The target is a nucleotidyltransferase family protein from the FCB group.

Target sequence: MKAVKQLFPDFEEFFRLLNDHEVRYLLVGGYAFAVHAFPRFTNDLDIWIDTDVENAEKILQVLNDFGFQGLEITNEDLTNPDRIIQLGYPPLRIDLLTDIDGVDFSTAWENKDTTNYGKQKINIINRELFIRNKLASGRQKDKEDLEKLK

Starting minibinder sequence: MFKILIIRNRKGIPRRVSIEKDGSTIIPYRDKKGKYYIKYYDKKSKSLKKLTEKEFKELVKKYL

Predicted starting complex, target first:
């Protein structure tokens, strides 16, 4: 499994916090594309999260340690399956996704891969489920990404 | 340096925005009637301020 090549210290710290708090999460989106297909530049970190109450409480602790406690995020925000929680500090952005198309979290978690982000061992969606998500999404960018995997 | 929280639905539509800068917090939002507001918090005051649509878009553009 290729390691993530594009490293930002703040993203590495975020992964450290996710790991230290034992959050159930999966790297998806542009960084997952860079691991499974071809390197490309992105300032956006996309993290798919498990939405049970216990995991949401761990994520709230991560956000507190990461400096986002004063911004009124709640357990309800992290457990609602219709949410994207965007954490911005320009030029960087972290998106926490409570759902993605075409795959369920429990299946993806049980079949997850691991890779490295700097010194951190991180959880990532496997290649099969990455492709399934792209097929289900129907976005033009995802159609282009799928052509590159062929 | 500033921090932004945006909570969007799966269609990408913002439901809530919070911005923290220099110890102050700005929370622009839109009520059920479509009117734009800011909650503003600093060390000395808490206030609610209405925005025009133009002002709201400029604020979002500045931080997003």
């Amino acid at each position: 499994m290729k390691a993530v090549k594009q490293l930002f210290p703040d993203f590495e710290e975020f992964f450290r916090l996710l790991n230290d708090h034992e959050v159930r999460y999966l790297l998806v989106g542009g960084y997952a594309f860079a691991v499974h297909a071809f390197p490309r530049f992105t300032n956006d970190l996309d993290i798919w999260i498990d939405t049970d109450v216990e995991n949401a409480e761990k994520i709230l602790q991560v956000l507190n340690d990461f400096g986002f406690q004063g911004l009124e995020i709640t357990n309800e925000d992290l457990t609602n399956p219709d949410r994207i929680i965007q954490l911005g500090y320009p030029p960087l952005r972290i998106d926490l996704l409570t759902d993605i198309d075409g795959v369920d979290f429990s299946t993806a978690w049980e079949n997850k891969d691991t890779t490295n982000y700097g010194k951190q061992k991180i959880n990532i969606i496997n290649r099969e489920l990455f492709i399934r998500n792209k097929l289900a999404s129907g976005r033009q960018k995802d159609k282009e990404d799928l052509e590159k995997l062929k | 340096m500033f921090k932004i929280l945006i909570i969007r639905n799966r269609k990408g539509i913002p439901r809530r925005v919070s911005i923290e800068k220099d110890g102050s917090t700005i929370i622009p939002y839109r009520d059920k009637k479509g009117k734009y507001y800011i909650k503003y918090y600093d060390k000395k005051s808490k206030s609610l301020k209405k925005l025009t649509e133009k002002e709201f878009k400029e604020l979002v553009k500045k931080y997003l």

All structures and binding outcomes described here are computational estimates, and none has been measured.

R8S is predicted to weaken binding relative to the starting design, which serves as the initial reference. Binder R8, in strand 1, forms a main-chain hydrogen bond with target I84 and also hydrogen-bonds to target Q86, while lying near the like-charged target R93. The mutant cannot be placed reliably on the target. Serine would remove any repulsion, but the reach of the arginine side chain may matter more.

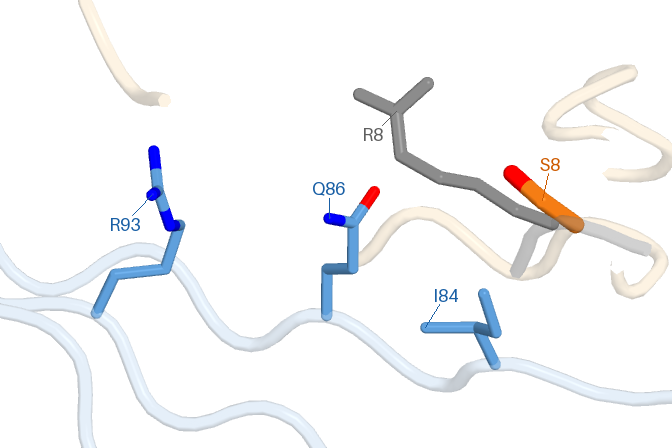
The R8S edit, with the old side chain in gray, the new one in orange and target residues I84, Q86 and R93 in blue. Throughout, dashed lines are the polar contacts of just the one model drawn; the text counts only contacts that most of the models share.

I6L ranks worse than the reference. Binder I6, also in strand 1, pairs its backbone with that of target Q86 and rests against the same residue. Leucine keeps the size and hydrophobicity while moving the branch point, which suggests a sensitivity to shape, although the modelled complex is too uncertain to confirm this.

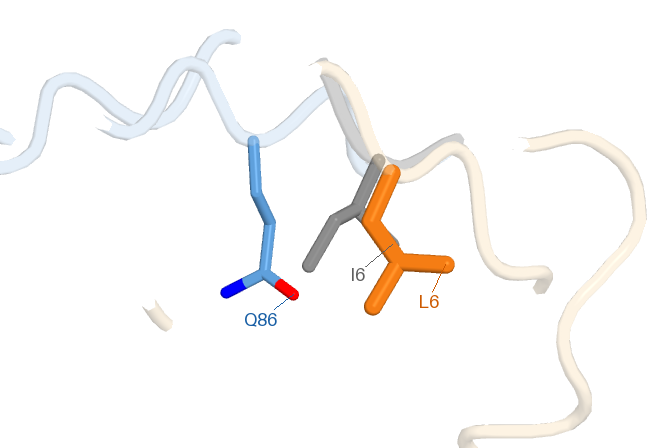
The I6L edit beside target Q86.

F2Y/N9K/R10F is predicted to be strongly deleterious. All three are loop positions: in the reference, binder F2 lies against target P90, and binder N9 only grazes target D82 and I84. Binder R10 hydrogen-bonds through its backbone to target D82 and forms salt bridges with target D99 and D101. Phenylalanine cannot complement this acidic patch, a plausible cause of the loss, but the mutant has no well-defined binding mode and the edits are not separated.

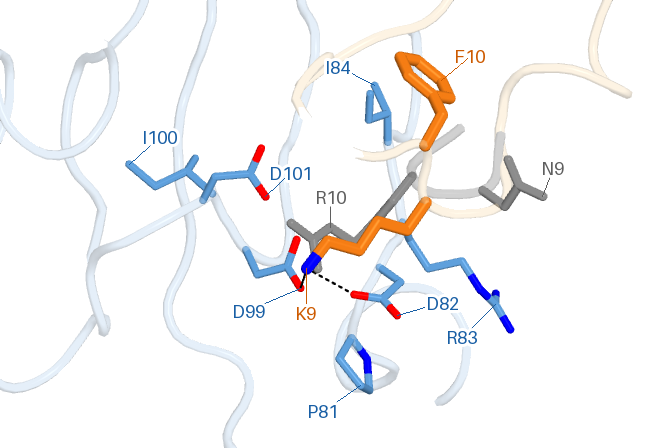
The R10F and N9K edits with nearby target residues, including D82, I84, D99 and D101.

With S18A, predicted affinity rises. Binder S18, in strand 2, contacts target L71 and hydrogen-bonds to its backbone. Alanine gives up the hydrogen bond but keeps the contact, and binder I7 gains packing against target I85. A small nonpolar group may suit the leucine better than a hydroxyl, which must shed water to enter the interface. This mutant becomes the reference.

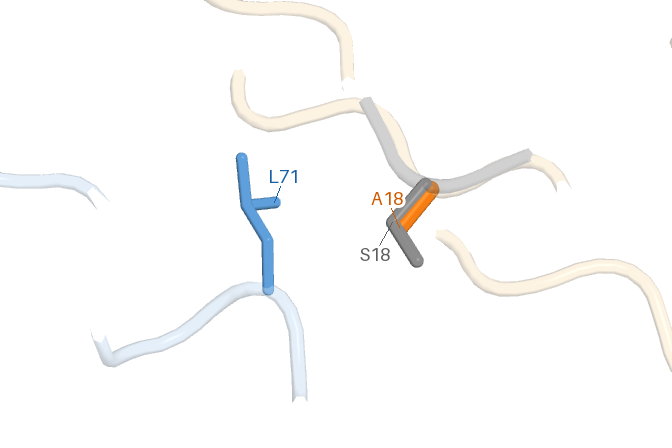
The S18A edit beside target L71.

I6S is predicted to be neutral and is not retained. Serine preserves the main-chain hydrogen bond to target Q86 but loses the packing that isoleucine provides there. Nearby, binder N9 gains contact with target D82, and binder R15 replaces binder I7 against target R83. Either these shifts compensate, or the isoleucine side chain contributes little.

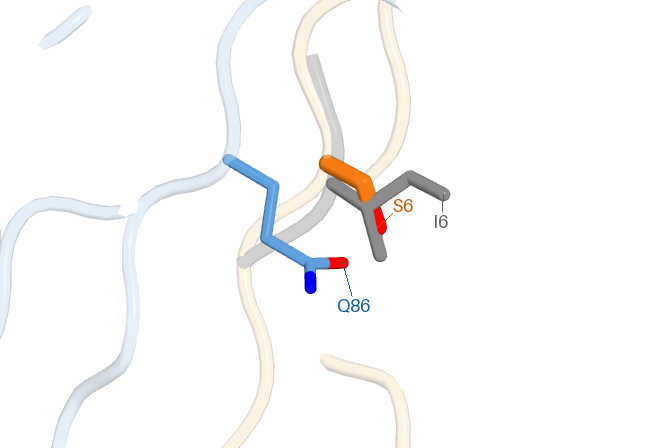
The I6S edit beside target Q86.

D42T is predicted to be beneficial. Neither aspartate nor threonine at this binder loop position makes a persistent contact with the target, and the only change at the interface is that binder I6 stops packing against target Q86. The contacts do not explain the gain. The edit is carried forward, making S18A/D42T the reference.

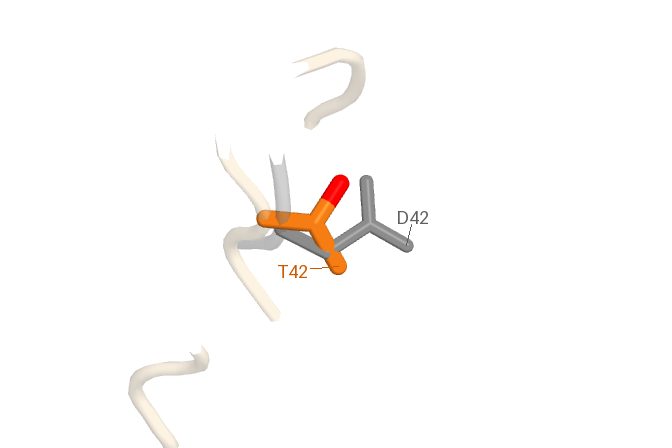
The D42T edit, with no target residue near enough to be drawn.

The I27V mutant is predicted to bind more weakly. Binder I27, in strand 3, leans against target E72, whereas valine, shorter by one carbon, makes no lasting contact with the target. The extra reach of isoleucine appears useful, consistent with the ability of a glutamate's aliphatic stem to serve as a packing surface.

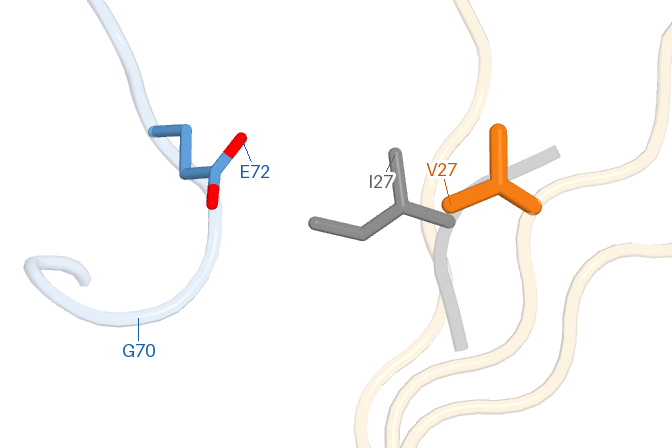
The I27V edit with target G70 and E72.

For R15W/R16N/T25M, predicted affinity falls sharply. In strand 2 of the reference, binder R15 sits near the like-charged target R83, while binder R16 forms a salt bridge with target D77 and a hydrogen bond to the backbone of target E72. Binder T25, in strand 3, makes only marginal contact with target G70 and L71. No dependable arrangement emerges for the mutant. Asparagine lacks the charge and length of arginine, but the two bulkier substitutions may also contribute.

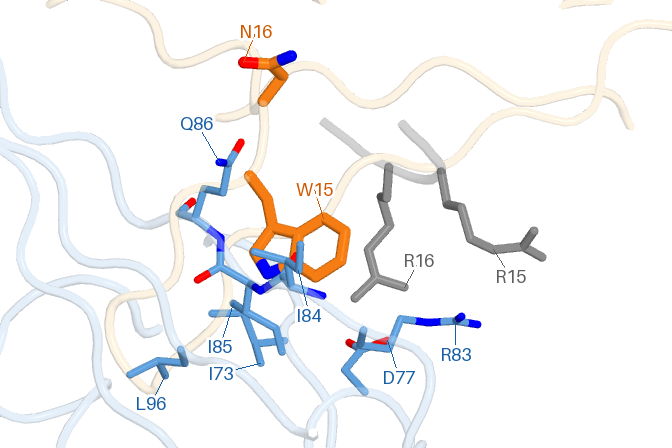
The R15W and R16N edits, superimposed on the reference pose, with target residues including I73, D77 and R83.

I6T ranks far worse than the reference. Threonine is β-branched like isoleucine and keeps the backbone pairing with target Q86. Elsewhere, binder L5 gains packing against target F68, I85 and L87, while binder F2 loses its contact with target P90. These mixed changes do not readily account for so large a penalty, and they show that added contacts need not improve a design.

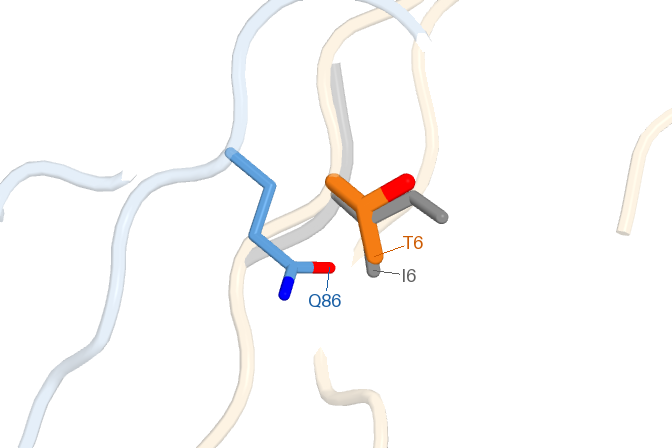
The I6T edit beside target Q86.

R15I leaves predicted affinity essentially unchanged. The edit removes a positive charge near target R83 and supplies a nonpolar side chain that packs against that residue. Although the exchange looks chemically favorable, it brings no clear benefit by itself, and the reference remains S18A/D42T.

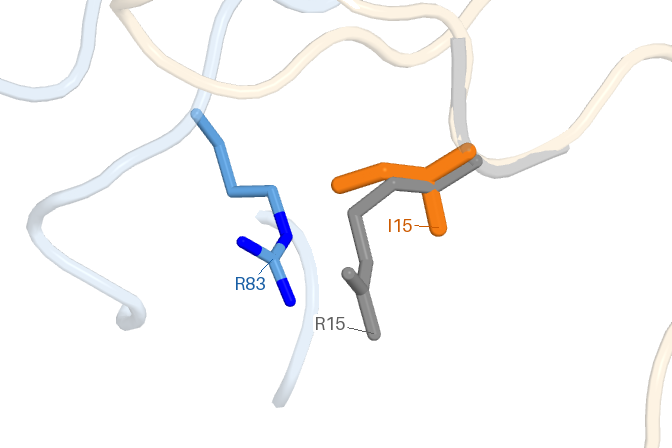
The R15I edit beside target R83.

I6N/A18N/K39R is predicted to weaken binding greatly. In the reference, binder I6 pairs with the backbone of target Q86, binder A18 contacts target L71, and binder K39, in strand 4, forms a salt bridge with target E72. The position of the mutant on the target is unresolved. Arginine conserves the charge, whereas asparagine is generally a poor strand former and would put a polar amide beside target L71. The asparagines are thus plausible causes, though no edit is isolated.

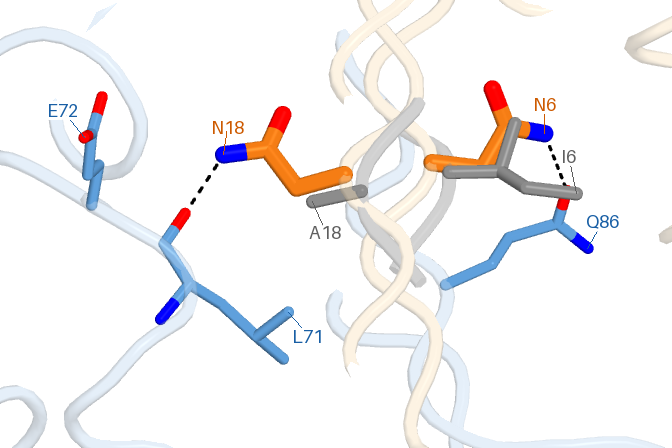
The I6N and A18N edits with target L71, E72 and Q86.

K3I/N9K/R16H ranks far below the reference. Binder K3, in strand 1, hydrogen-bonds to the backbone of target G67 and lies along target G67, F68 and Y89, while binder N9 is peripheral. Isoleucine has no side-chain donor, and histidine, shorter and mostly uncharged, is unlikely to reproduce the salt bridge from binder R16 to target D77. Either loss could matter, but there is no trustworthy model of the complex to distinguish them.

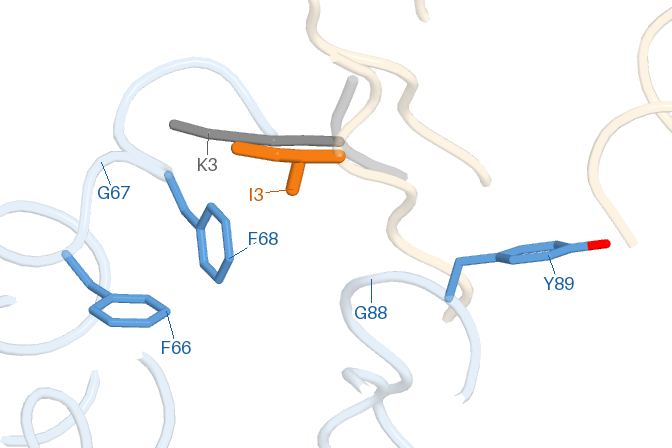
The K3I edit with target F66, G67, F68, G88 and Y89.

R8E is predicted to be highly deleterious. Glutamate retains both the backbone pairing with target I84 and a hydrogen bond to target Q86, losing only the packing against the latter. Together with R8S, this suggests that the long arginine side chain is valuable. A negative charge may also be poorly tolerated near the acidic patch that binder R10 engages, although the contacts do not show such repulsion.

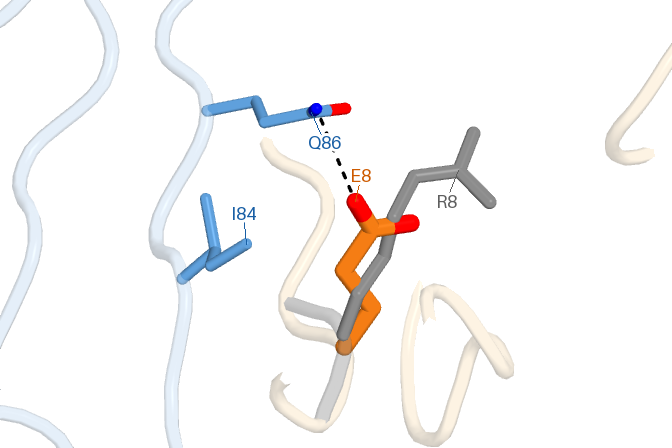
The R8E edit with target I84 and Q86.

K3R ranks about level with the reference and is not carried forward. Arginine maintains the hydrogen bond to the backbone of target G67 and the packing against target G67 and F68, though not the contact with target Y89. Either long, basic side chain appears adequate for this target loop.

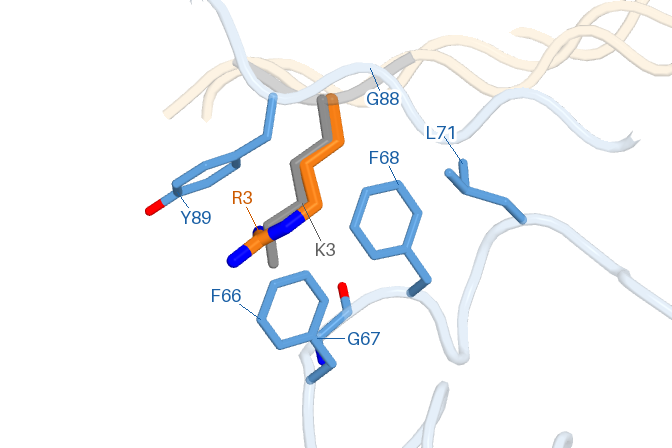
The K3R edit with surrounding target residues, including G67, F68 and Y89.

The I7K mutant is predicted to bind much more weakly. Binder I7, in strand 1, nestles against target D77, R83 and I85. Lysine might in principle pair with the aspartate, but modelling finds no convincing bound state. The site probably favors a compact hydrophobic group over a flexible cation, which would also lie close to target R83.

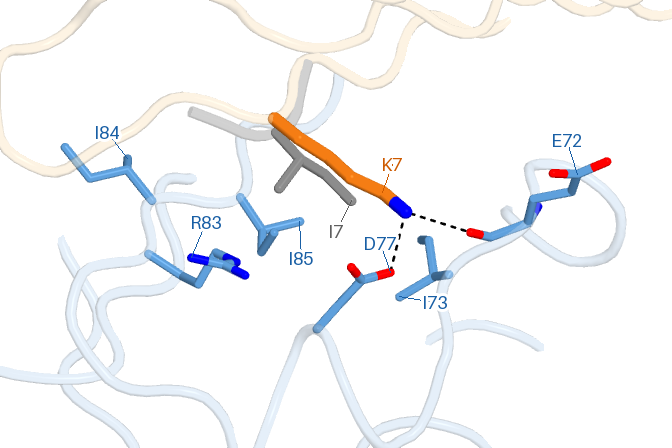
The I7K edit with target residues including I73, D77, R83 and I85.

R16I causes a large fall in predicted affinity. Isoleucine can provide neither the salt bridge to target D77 nor a side-chain hydrogen bond to the backbone of target E72, and the binder no longer docks in a definite orientation. This single edit supports the importance of binder R16, which the triple mutants containing R16N and R16H could only suggest.

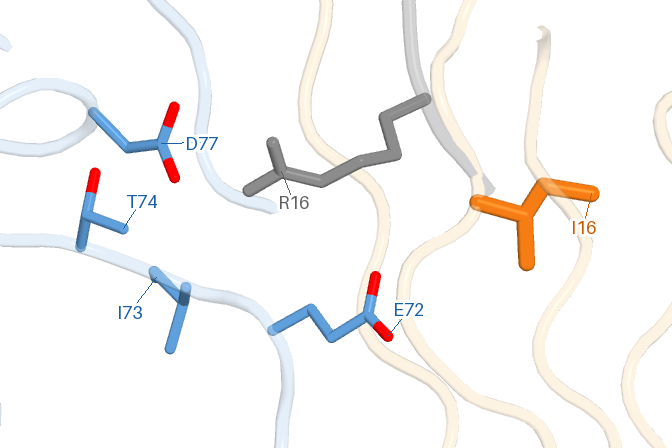
The R16I edit with target E72, I73, T74 and D77.

A18P is predicted to be severely deleterious. Binder A18 sits against target L71, but the contacts of the proline cannot be assigned with confidence. Proline lacks an amide hydrogen and restricts backbone geometry, so it probably distorts strand 2 and the sheet that presents the binding surface.

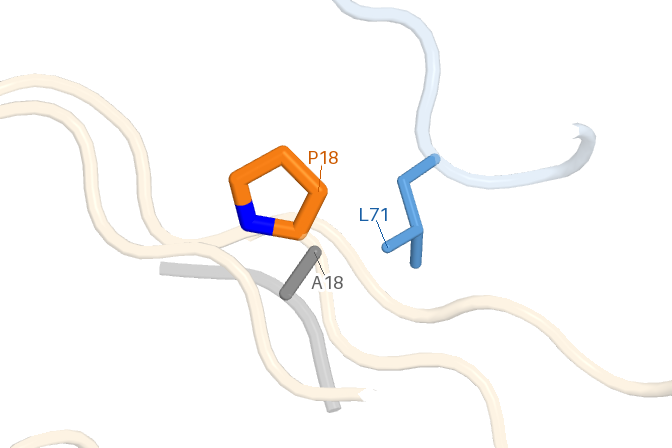
The A18P edit beside target L71.

F2M/I6T/R15I is predicted to strengthen binding. Binder M2 contacts target Y89, where phenylalanine contacted target P90. Binder T6 keeps the backbone pairing with target Q86, and binder I15 packs against target R83 in place of a like charge. In addition, binder I4 shifts its packing from target G88 to Y89, binder L5 gains target F68 and I85, and binder K3 loses target F68.

On the same reference, I6T alone ranks far worse and R15I alone is neutral, so the benefit appears to depend on F2M or on the combination. Flexible methionine may accommodate an arrangement of strand 1 that phenylalanine does not, but F2M is not tested alone. All three edits are kept.

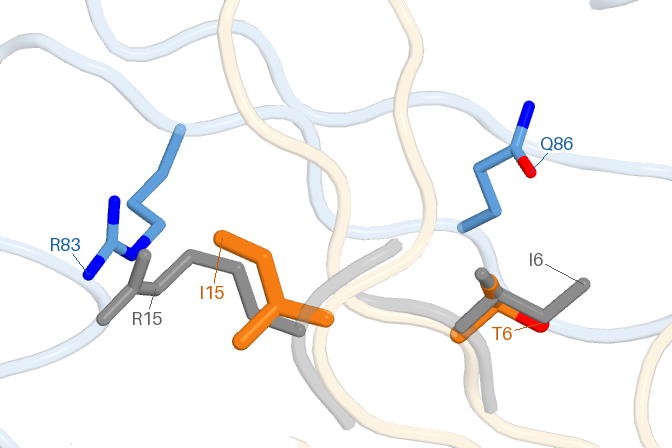
The I6T and R15I edits with target R83 and Q86.

The best design overall is F2M/I6T/R15I/S18A/D42T, which ranks far better than the starting design and has a confidently predicted interface.

Final sequence: MMKILTIRNRKGIPIRVAIEKDGSTIIPYRDKKGKYYIKYYTKKSKSLKKLTEKEFKELVKKYL

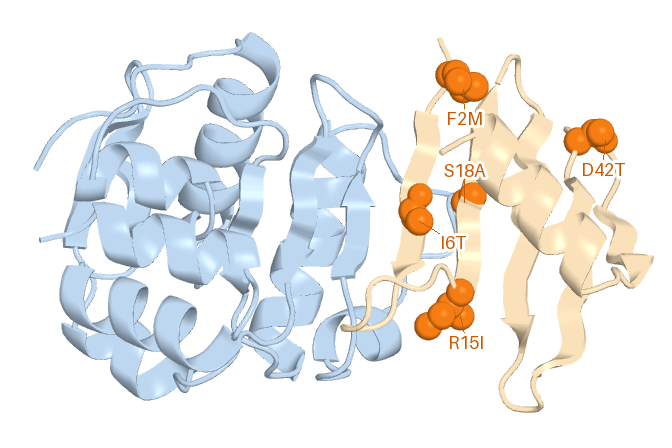
The whole final complex, with the target in pale blue, the binder in pale orange and side chains that differ from the start as orange spheres.

For this target, the predictions favor a binder whose first strand pairs with the target backbone, through binder positions 4, 6 and 8 and target G88, Q86 and I84, respectively. Nonpolar side chains support this pairing. Binder L5 lies against target F68, L71, I73, I85 and L87, a small alanine at binder position 18 meets target L71, and isoleucine is preferred over the alternatives tried at positions 7 and 27. Binder M2, T6 and I15 are favored as a set, and T42 is favored without an evident interface role.

Around this center, the predictions favor long, basic side chains. Single edits support binder R16 against target D77 and E72, binder R8 against target Q86, and either lysine or arginine at binder position 3 against target G67. The models also pair binder R10 with target D99 and D101, and binder K39 and Y41 with target E72, although their individual contributions are untested. The changes to avoid are replacing the arginine at binder position 8 or 16, putting lysine at position 7, shortening position 27, introducing proline into strand 2, and placing leucine or threonine at position 6 as a lone edit.